The target was a bacterial CoA-binding domain-containing protein.

Target sequence: MKIVLVGASNDRKKYWNIILRDLISKWHTVIPVNAKENEIEWIKCYRNISLIEELFDVINIVTPSEITLEILKQANELWYKKIWCQPWSSDNMVKKYLTDNDFDYIVDACIMMEKIN

Starting binder: NDDEDELIALVFKTLMKLNSLIRKGVKISKKTVKLILKILDKIMKKEAEKYGAKESYSEFLNNAKFVEKQFKKLQ

A model of the two together, with the target as the first chain:
């Protein structure tokens, strides 16, 4: 799969970097998104999801719920409807937004532990 | 330090495996959940002190609190 990963960091001790390395080890393609990084684990990093010019399967979000909601508003506007929020990355407002705007979504689950179709 | 990075990765993967089992309805005692979280917390505190992994520990705490909430909600 091609997975957009929002919340990127080059700190190998941080959760989302662990996710990135895990997904690559399982032969997925990862498209990292981070406002401040040009490259993560030798992969070109986009600063914003609006800048992605290739097809992808899902947006995996690893951010605090407040930031998640802002990303979802942008994703909705861009017609990116397939979303996966990592544990602690959603709250009741995020879940309501996902439902109200007809997203195809997963919340409260870690992508590292689930079978990906 | 690759060994420390892999230990931290193992901690997060273990925490998220616990979350996965809880979500799938695998019955786990409250005592067992608390013990697992305490062990993982002890490891992460040590890593934060010795190897400068304080941001990773903060992330761990947030995720551990989330898993504890999931347990209470679903079991």
């Amino acid at each position: 799969m091609k997975i957009v990963l929002v919340g990127a960091s080059n700190d190998r001790k941080k959760y989302w970097n662990i996710i990135l390395r895990d997904l690559i080890s399982k032969w997925h393609t990862v498209i990292p998104v981070n406002a401040k990084e040009n490259e993560i684990e030798w992969i070109k990093c986009y600063r914003n999801i609006s800048l992605i010019e290739e097809l992808f399967d899902v947006i995996n979000i690893v951010t605090p719920s407040e930031i998640t909601l802002e990303i979802l508003k942008q994703a909705n506007e861009l017609w990116y409807k397939k979303i996966w929020c990592q544990p602690w990355s959603s709250d009741n407002m995020v879940k309501k937004y996902l439902t109200d705007n007809d997203f195809d979504y997963i919340v409260d689950a870690c992508i590292m532990m689930e079978k990906i179709n | 330090n690759d060994d420390e990075d892999e230990l931290i990765a193992l901690v997060f993967k273990t925490l998220m495996k616990l979350n996965s089992l809880i979500r799938k309805g695998v019955k786990i005692s409250k005592k067992t959940v608390k013990l697992i979280l305490k062990i993982l917390d002890k490891i992460m505190k040590k890593e934060a002190e010795k190897y400068g992994a304080k941001e990773s520990y903060s992330e761990f705490l947030n995720n551990a609190k989330f898993v504890e909430k999931q347990f209470k909600k679903l079991q």

All structures, and all verdicts on whether a mutation helped or hurt binding, were computed rather than measured.

Step 1 applied D5W+K13H+K73N to the starting binder, and predicted binding was reduced. On the binder's helix 1, D5 had formed salt bridges with target R12 and K13, whereas tryptophan only lay against target K14. Histidine at binder position 13 still touched target M113 but lost M112 and the salt bridge to D22. On helix 3, K73N removed a positive charge near target K95, but any relief was probably outweighed by the lost charge pairs. The starting binder remained the parent sequence, the running best on which each step was built.

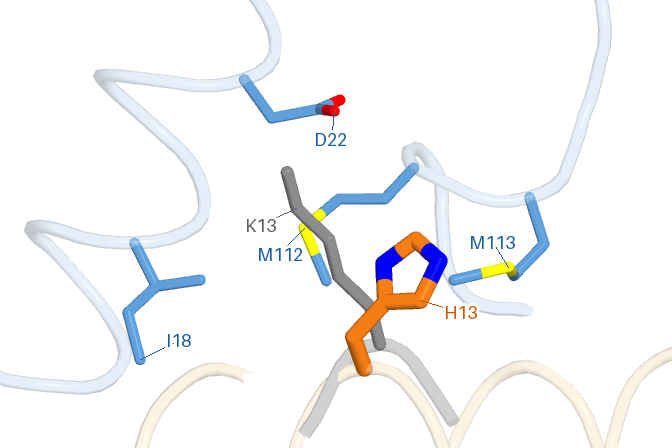
K13H is shown near target I18, D22, M112 and M113, with the old side chain gray, the new one orange and target residues blue. Throughout, dashed lines are the polar contacts of just the one model drawn; the discussion ignores those that don't recur across predictions.

Step 2, M16P+N63L, scored far below the parent sequence. Binder M16 had nestled among target Y15, P87, C110 and M113, while N63 on helix 3 had hydrogen-bonded to target W88. The variant could not be placed reliably on the target. Proline lacks the backbone NH that a helix needs, so disruption of helix 1 was a plausible cause.

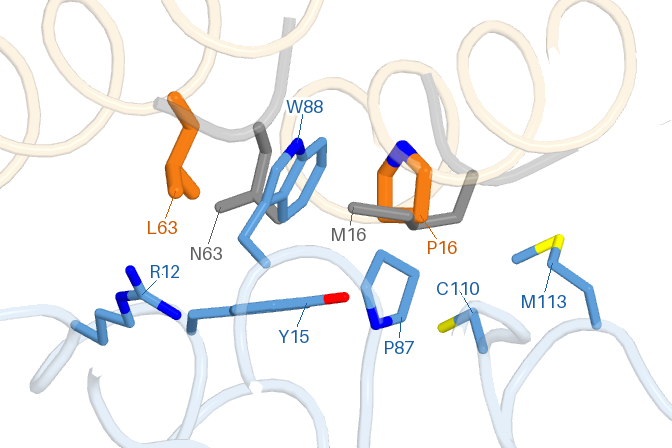
M16P and N63L are shown with target R12, Y15, P87, W88, C110 and M113.

In step 3, A9D+N19Q improved predicted binding. Binder A9 had rested against target I18; aspartate instead formed salt bridges with target K14 and R21. Farther along helix 1, Q19 preserved the hydrogen bond to the target's D108 backbone and, being one carbon longer, also reached P87 and W88. The binder shifted on the target, so charge pairing, added reach or the new seating could each have contributed. Both mutations were carried forward.

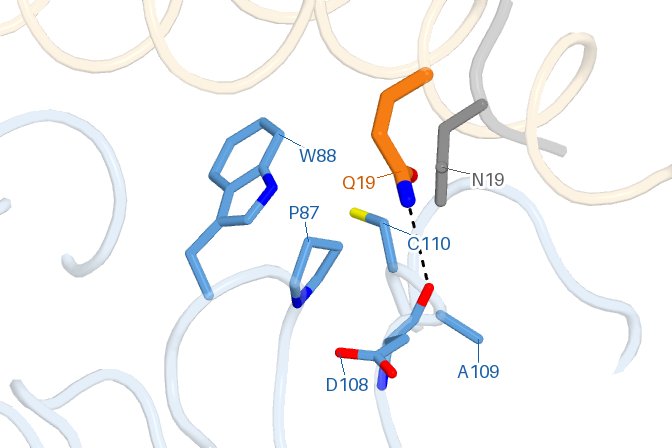
N19Q is shown beside target P87, W88 and D108.

Step 4 introduced D9T+K13Y+M16A and gave a predicted gain. Binder T9 traded the aspartate's salt bridges for contact with target I18 and a hydrogen bond to R21, a pairing suited to threonine's methyl and hydroxyl groups. Binder Y13 lay against target M112 and M113 without the D22 salt bridge, and A16 only grazed the area methionine had occupied. Meanwhile, binder D5 gained salt bridges to target K14 and R21, and binder F12 gained a backbone hydrogen bond to target Y15. The smaller residue at 16 may have let the helix settle differently, though its effect was not isolated. This variant became the parent sequence.

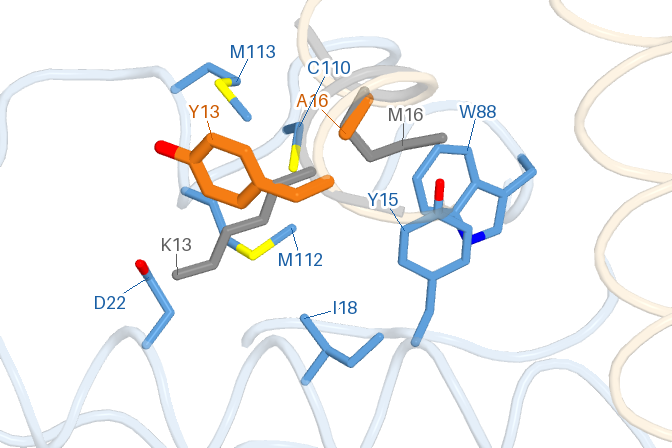
M16A and K13Y are shown among target Y15, D22, C110, M112 and M113.

A large predicted loss followed F12L+S20N+E59Q in step 5. Binder L12 retained the phenylalanine's contacts with target K14, Y15 and I18, and N20 touched target M113 as serine had. On helix 3, E59 had hydrogen-bonded to the backbone of target K13, K14 and Y15; glutamine held only the latter two. Binder R23 also lost its bond to the target's D108 backbone. Removing a negative charge beside a basic loop may have mattered, but these modest contact changes did not fully explain the size of the loss.

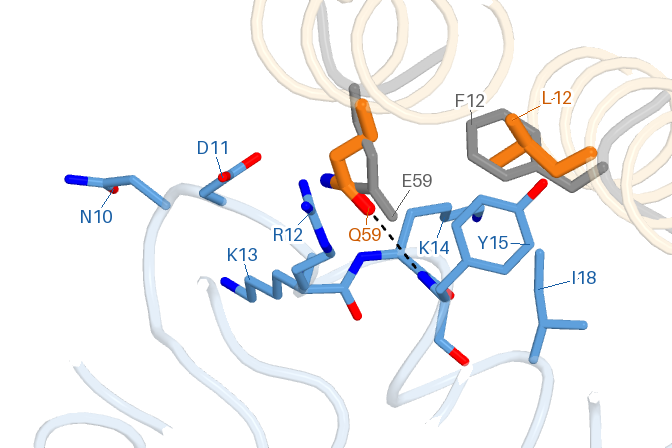
E59Q and F12L are shown with target R12, K13, K14, Y15 and I18.

Step 6, D5E+T9A+N63L, greatly reduced predicted binding. Binder E5 paired with target R12 instead of K14 and R21, and A9 had no hydroxyl to offer target R21. Leucine at binder position 63 stayed on target Y15 but exchanged W88 for P87. Binder F12 also lost its contact with target K14 and its backbone bond to Y15, suggesting a looser hold by the early part of helix 1.

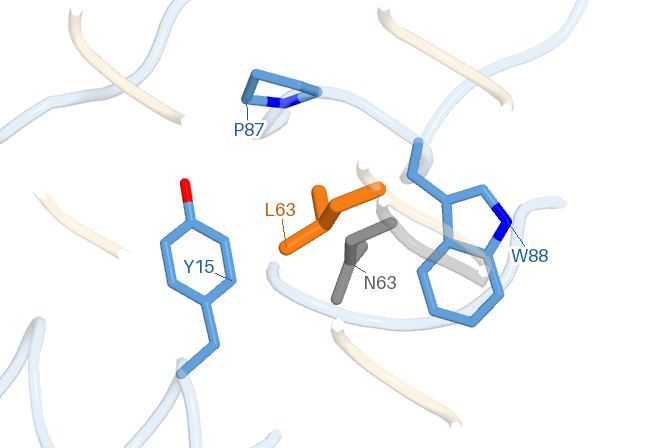
N63L is shown near target Y15, P87 and W88.

With I8V+Y13K+N62M, step 7 scored above the parent sequence. On helix 1, V8 touched target K14 just as isoleucine had. The restored binder K13 regained its salt bridge to target D22 and lay along I18 and M112, a setting that suits a hydrocarbon stem with a charged tip. On helix 3, N62 had lacked a stable partner, but methionine reached target R12, and neighboring binder N63 left W88 and hydrogen-bonded to that arginine. Either set of new contacts could have produced the gain. All three mutations entered the parent sequence.

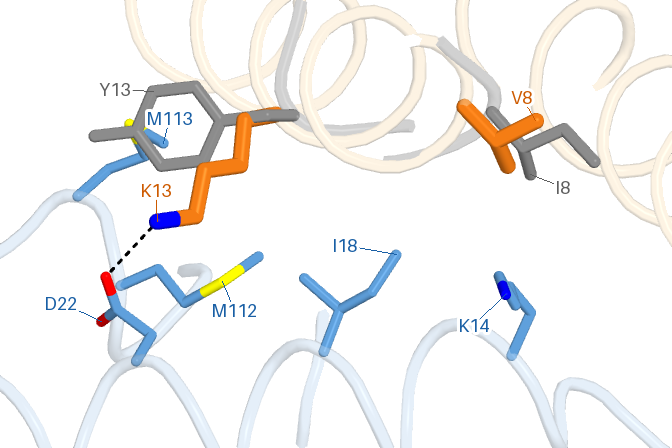
Y13K and I8V are shown with target K14, I18, D22, M112 and M113.

Step 8 combined R23V+N63V, for a large predicted loss. Binder R23, on helix 1, had lain against target D108 and A109 and hydrogen-bonded to the D108 backbone; valine scarcely reached D108. Binder V63 touched target W88, giving up the contact with Y15 and the hydrogen bond to R12, and the binder shifted. Valine's side chain cannot hydrogen-bond, so each helix had probably lost a polar anchor.

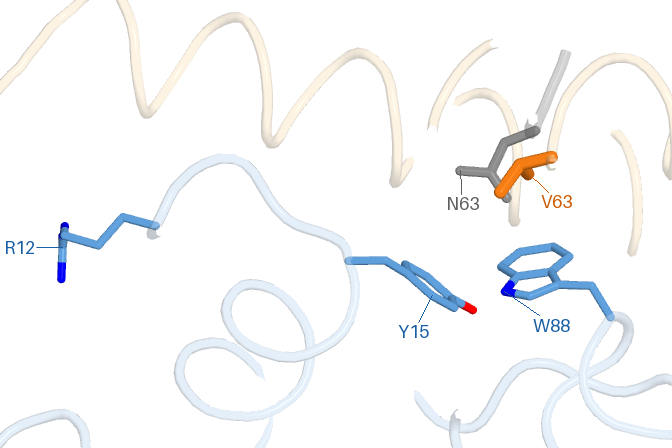
N63V is shown beside target R12, Y15 and W88.

In step 9, V8I+R23S scored far below the parent sequence. Binder I8 kept the contact with target K14, but S23 only brushed target D108, and binder Q19 lost its own bond to that residue's backbone. Isoleucine had occupied position 8 in earlier parent sequences, which made removal of the long arginine the likelier cause. Serine, although polar, was apparently too short to stand in.

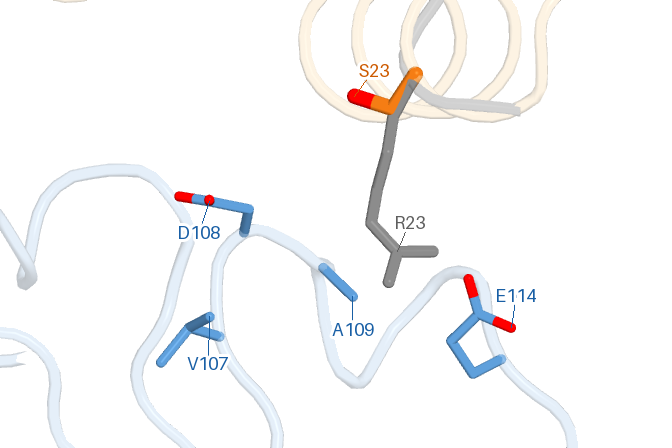
R23S is shown with target V107, D108, A109 and E114.

Step 10 made F12M+F66Y, and predicted binding was reduced. Binder M12 still met target Y15 and I18 but lost K14 and the backbone bond to Y15. On helix 3, Y66 preserved the phenylalanine's contacts with target P87 and W88 and added hydrogen bonds to D108 and the P87 backbone. Those additions did not yield a net gain, perhaps because flexible methionine fitted position 12 less well than a flat ring.

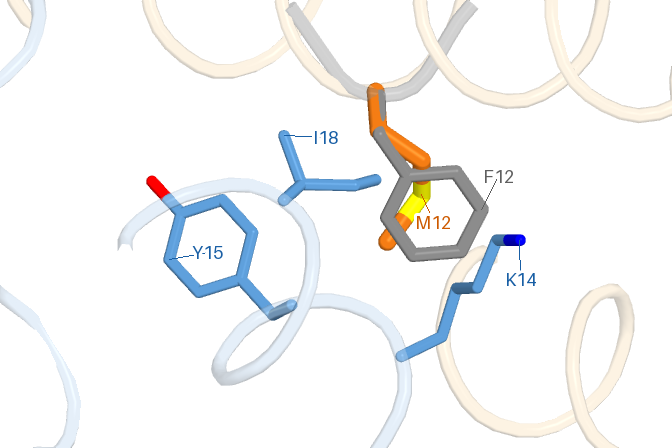
F12M is shown against target K14, Y15 and I18.

Q19N+N63F, in step 11, brought a large predicted loss. The shorter binder N19 held the target's D108 backbone but no longer reached P87. Binder F63 spread over target Y15, P87 and W88 at the cost of the hydrogen bond to R12. On helix 1, F12 lost target K14 and its bond to Y15, and binder K13 lost target I18. The bulky new ring may have disturbed the fit beyond its own site.

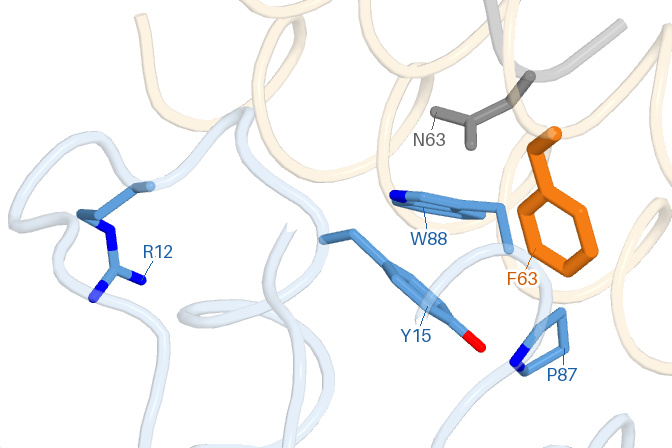
N63F is shown among target R12, Y15, P87 and W88.

Step 12, F12W+K24Q+N63E, sharply reduced predicted binding. Like methionine, tryptophan at binder position 12 kept only its packing against target Y15 and I18. K24Q removed a salt bridge between helix 1 and target E114. Binder E63 touched target W88 instead of pairing with R12, despite their opposite charges, and binder M62 lost R12 too. Every mutation removed an interaction, so none could be singled out.

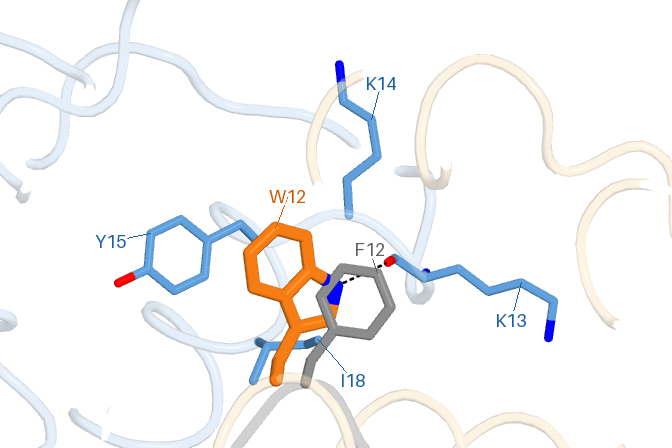
F12W is shown near target K13, K14, Y15 and I18.

Step 13 tested D5Y+K13L+E59W, which scored far below the parent sequence. Binder D5 had paired with target K14 and R21, binder K13 with target D22, and binder E59 with the target backbone from K13 to Y15. No dependable arrangement of the new complex emerged. Replacing all three charges with largely hydrophobic groups probably removed interactions that oriented the binder.

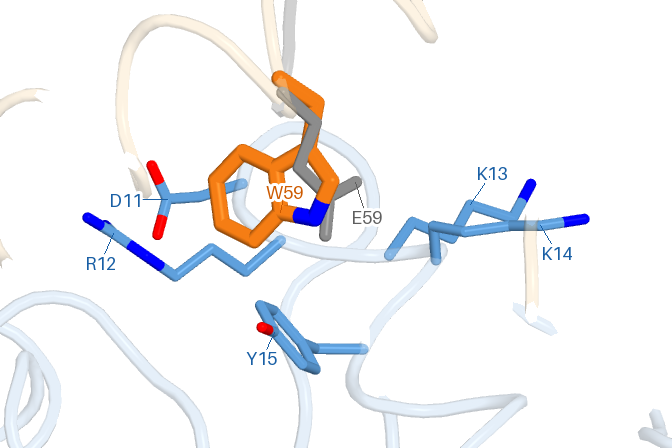
E59W is overlaid on the parent sequence's pose beside target D11, R12, K13, K14 and Y15.

In step 14, D5W+A16V+E59W produced a large predicted loss. The binder's placement was uncertain, leaving only the old contacts to interpret. Tryptophan could reproduce neither the salt bridges of binder D5 nor the hydrogen bonds that E59 accepted from the target backbone. Valine added a branched side chain where binder A16 had met target M113, but its share of the loss was unknown.

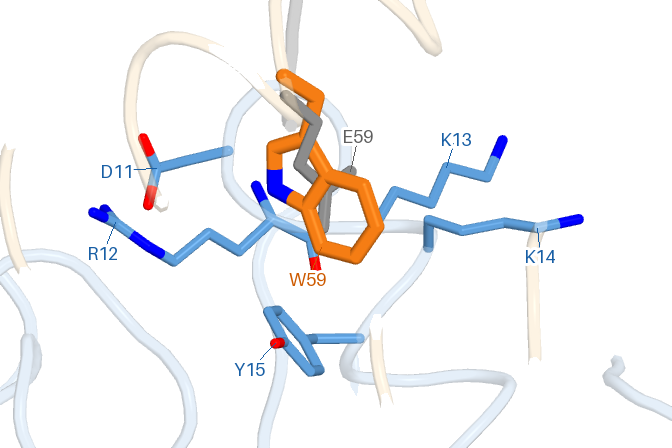
E59W is shown near target residues D11 through Y15, with this variant superimposed on the parent sequence's pose.

With D5E+E59S in step 15, predicted binding was greatly reduced. Binder E5 preserved the salt bridges to target K14 and R21. Binder S59, however, bonded to the backbone of target D11 instead of K13, K14 and Y15. Binder T9 and K13 both lost target I18, and binder F12 lost its bond to target Y15. Since position 5 kept its partners, the short, neutral residue at 59 was the more likely cause.

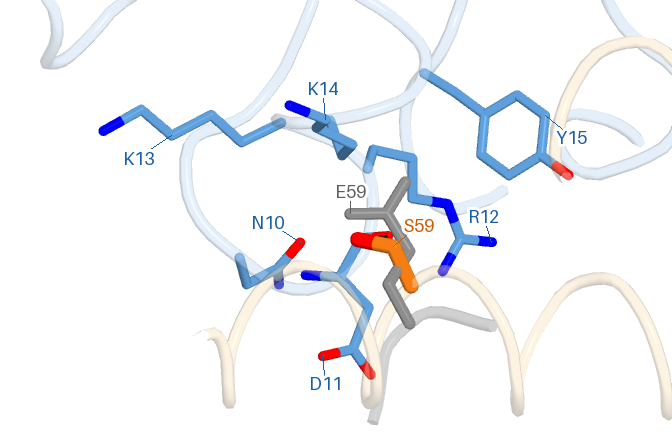
E59S is shown alongside target residues N10 through Y15.

Step 16, K13P+F66V, scored far below the parent sequence. Binder K13 had engaged target I18, D22 and M112, and binder F66 had covered target P87 and W88. The variant had no trustworthy modelled position. Proline probably distorted helix 1 as well as removing a salt bridge, while valine offered much less surface than an aromatic ring.

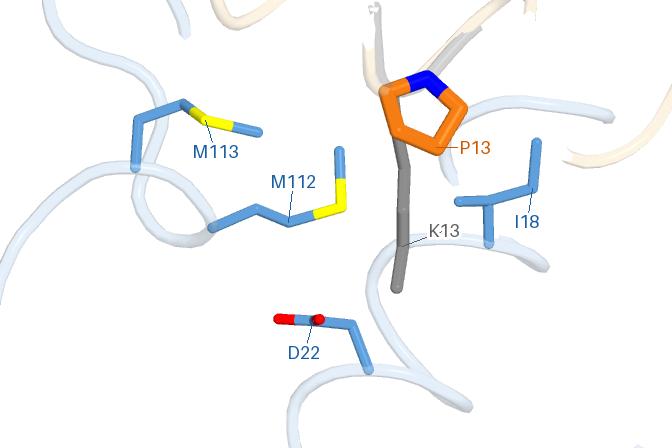
K13P is overlaid on the parent sequence's pose near target I18, D22, M112 and M113.

Step 17 introduced V8I+S20G+F66Y, and the predicted loss was large. In the parent sequence, binder V8 had touched target K14, S20 had met M113, and F66 had rested on P87 and W88. The variant's contacts could not be established. I8 and Y66 had each appeared in complexes with a defined interface, so suspicion fell on glycine, which tends to destabilize helices.

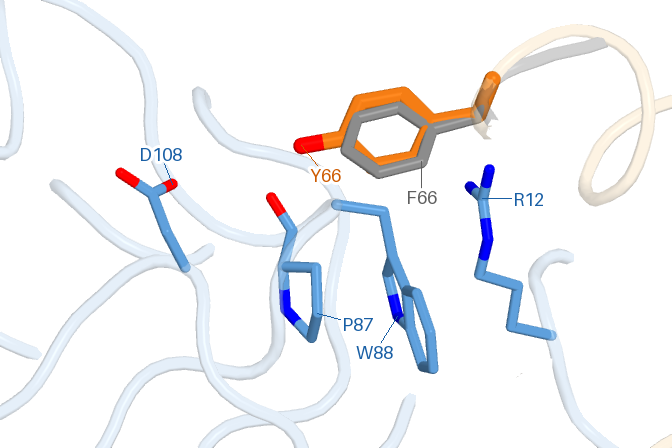
F66Y is superimposed on the parent sequence's pose with target R12, P87, W88 and D108.

The best design overall was the parent sequence established in step 7, which differed from the start by I8V+A9T+M16A+N19Q+N62M. It scored far above the starting binder, and its interface was predicted with confidence.

Final binder: NDDEDELVTLVFKTLAKLQSLIRKGVKISKKTVKLILKILDKIMKKEAEKYGAKESYSEFLMNAKFVEKQFKKLQ

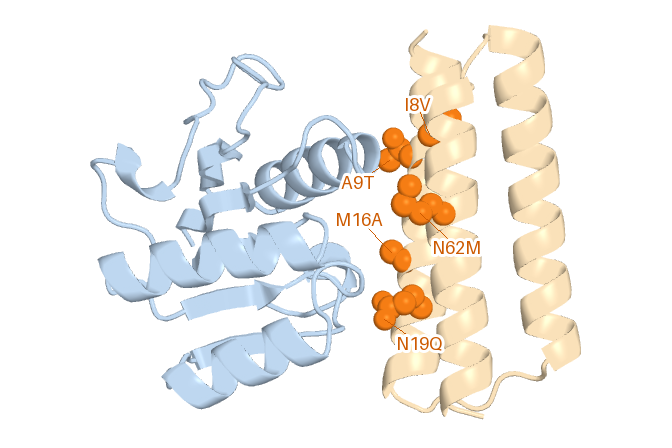
The whole final complex is shown with the target pale blue, the binder pale orange and side chains that differ from the start as orange spheres.

The predictions favored a binder that surrounded moderate hydrophobic packing with well-placed polar groups, although mutations always came in combination and each positional preference was therefore an inference. Early in helix 1, they favored aspartate at 5 for target K14 and R21, an aliphatic residue at 8 against K14, and threonine at 9 for I18 and R21. Phenylalanine at binder position 12 suited target K14, Y15 and I18, and lysine at 13 suited D22, though tyrosine also appeared in an improved variant. Farther along, small binder residues at 16 and 20 lay against target M113, the long polar Q19 and R23 held the target's D108 backbone, and binder K24 paired with target E114.

On helix 3, the predictions favored glutamate at 59 for the target backbone from K13 to Y15, methionine at 62 and asparagine at 63 beside target R12, and phenylalanine at 66 over target P87 and W88. Every variant that replaced binder R23, E59 or N63 suffered a large predicted loss, and every variant that replaced F12 scored below its parent sequence. The predictions also argued against proline or glycine along the contact face of helix 1, and against trading the binder's charged anchors for bulky hydrophobic side chains.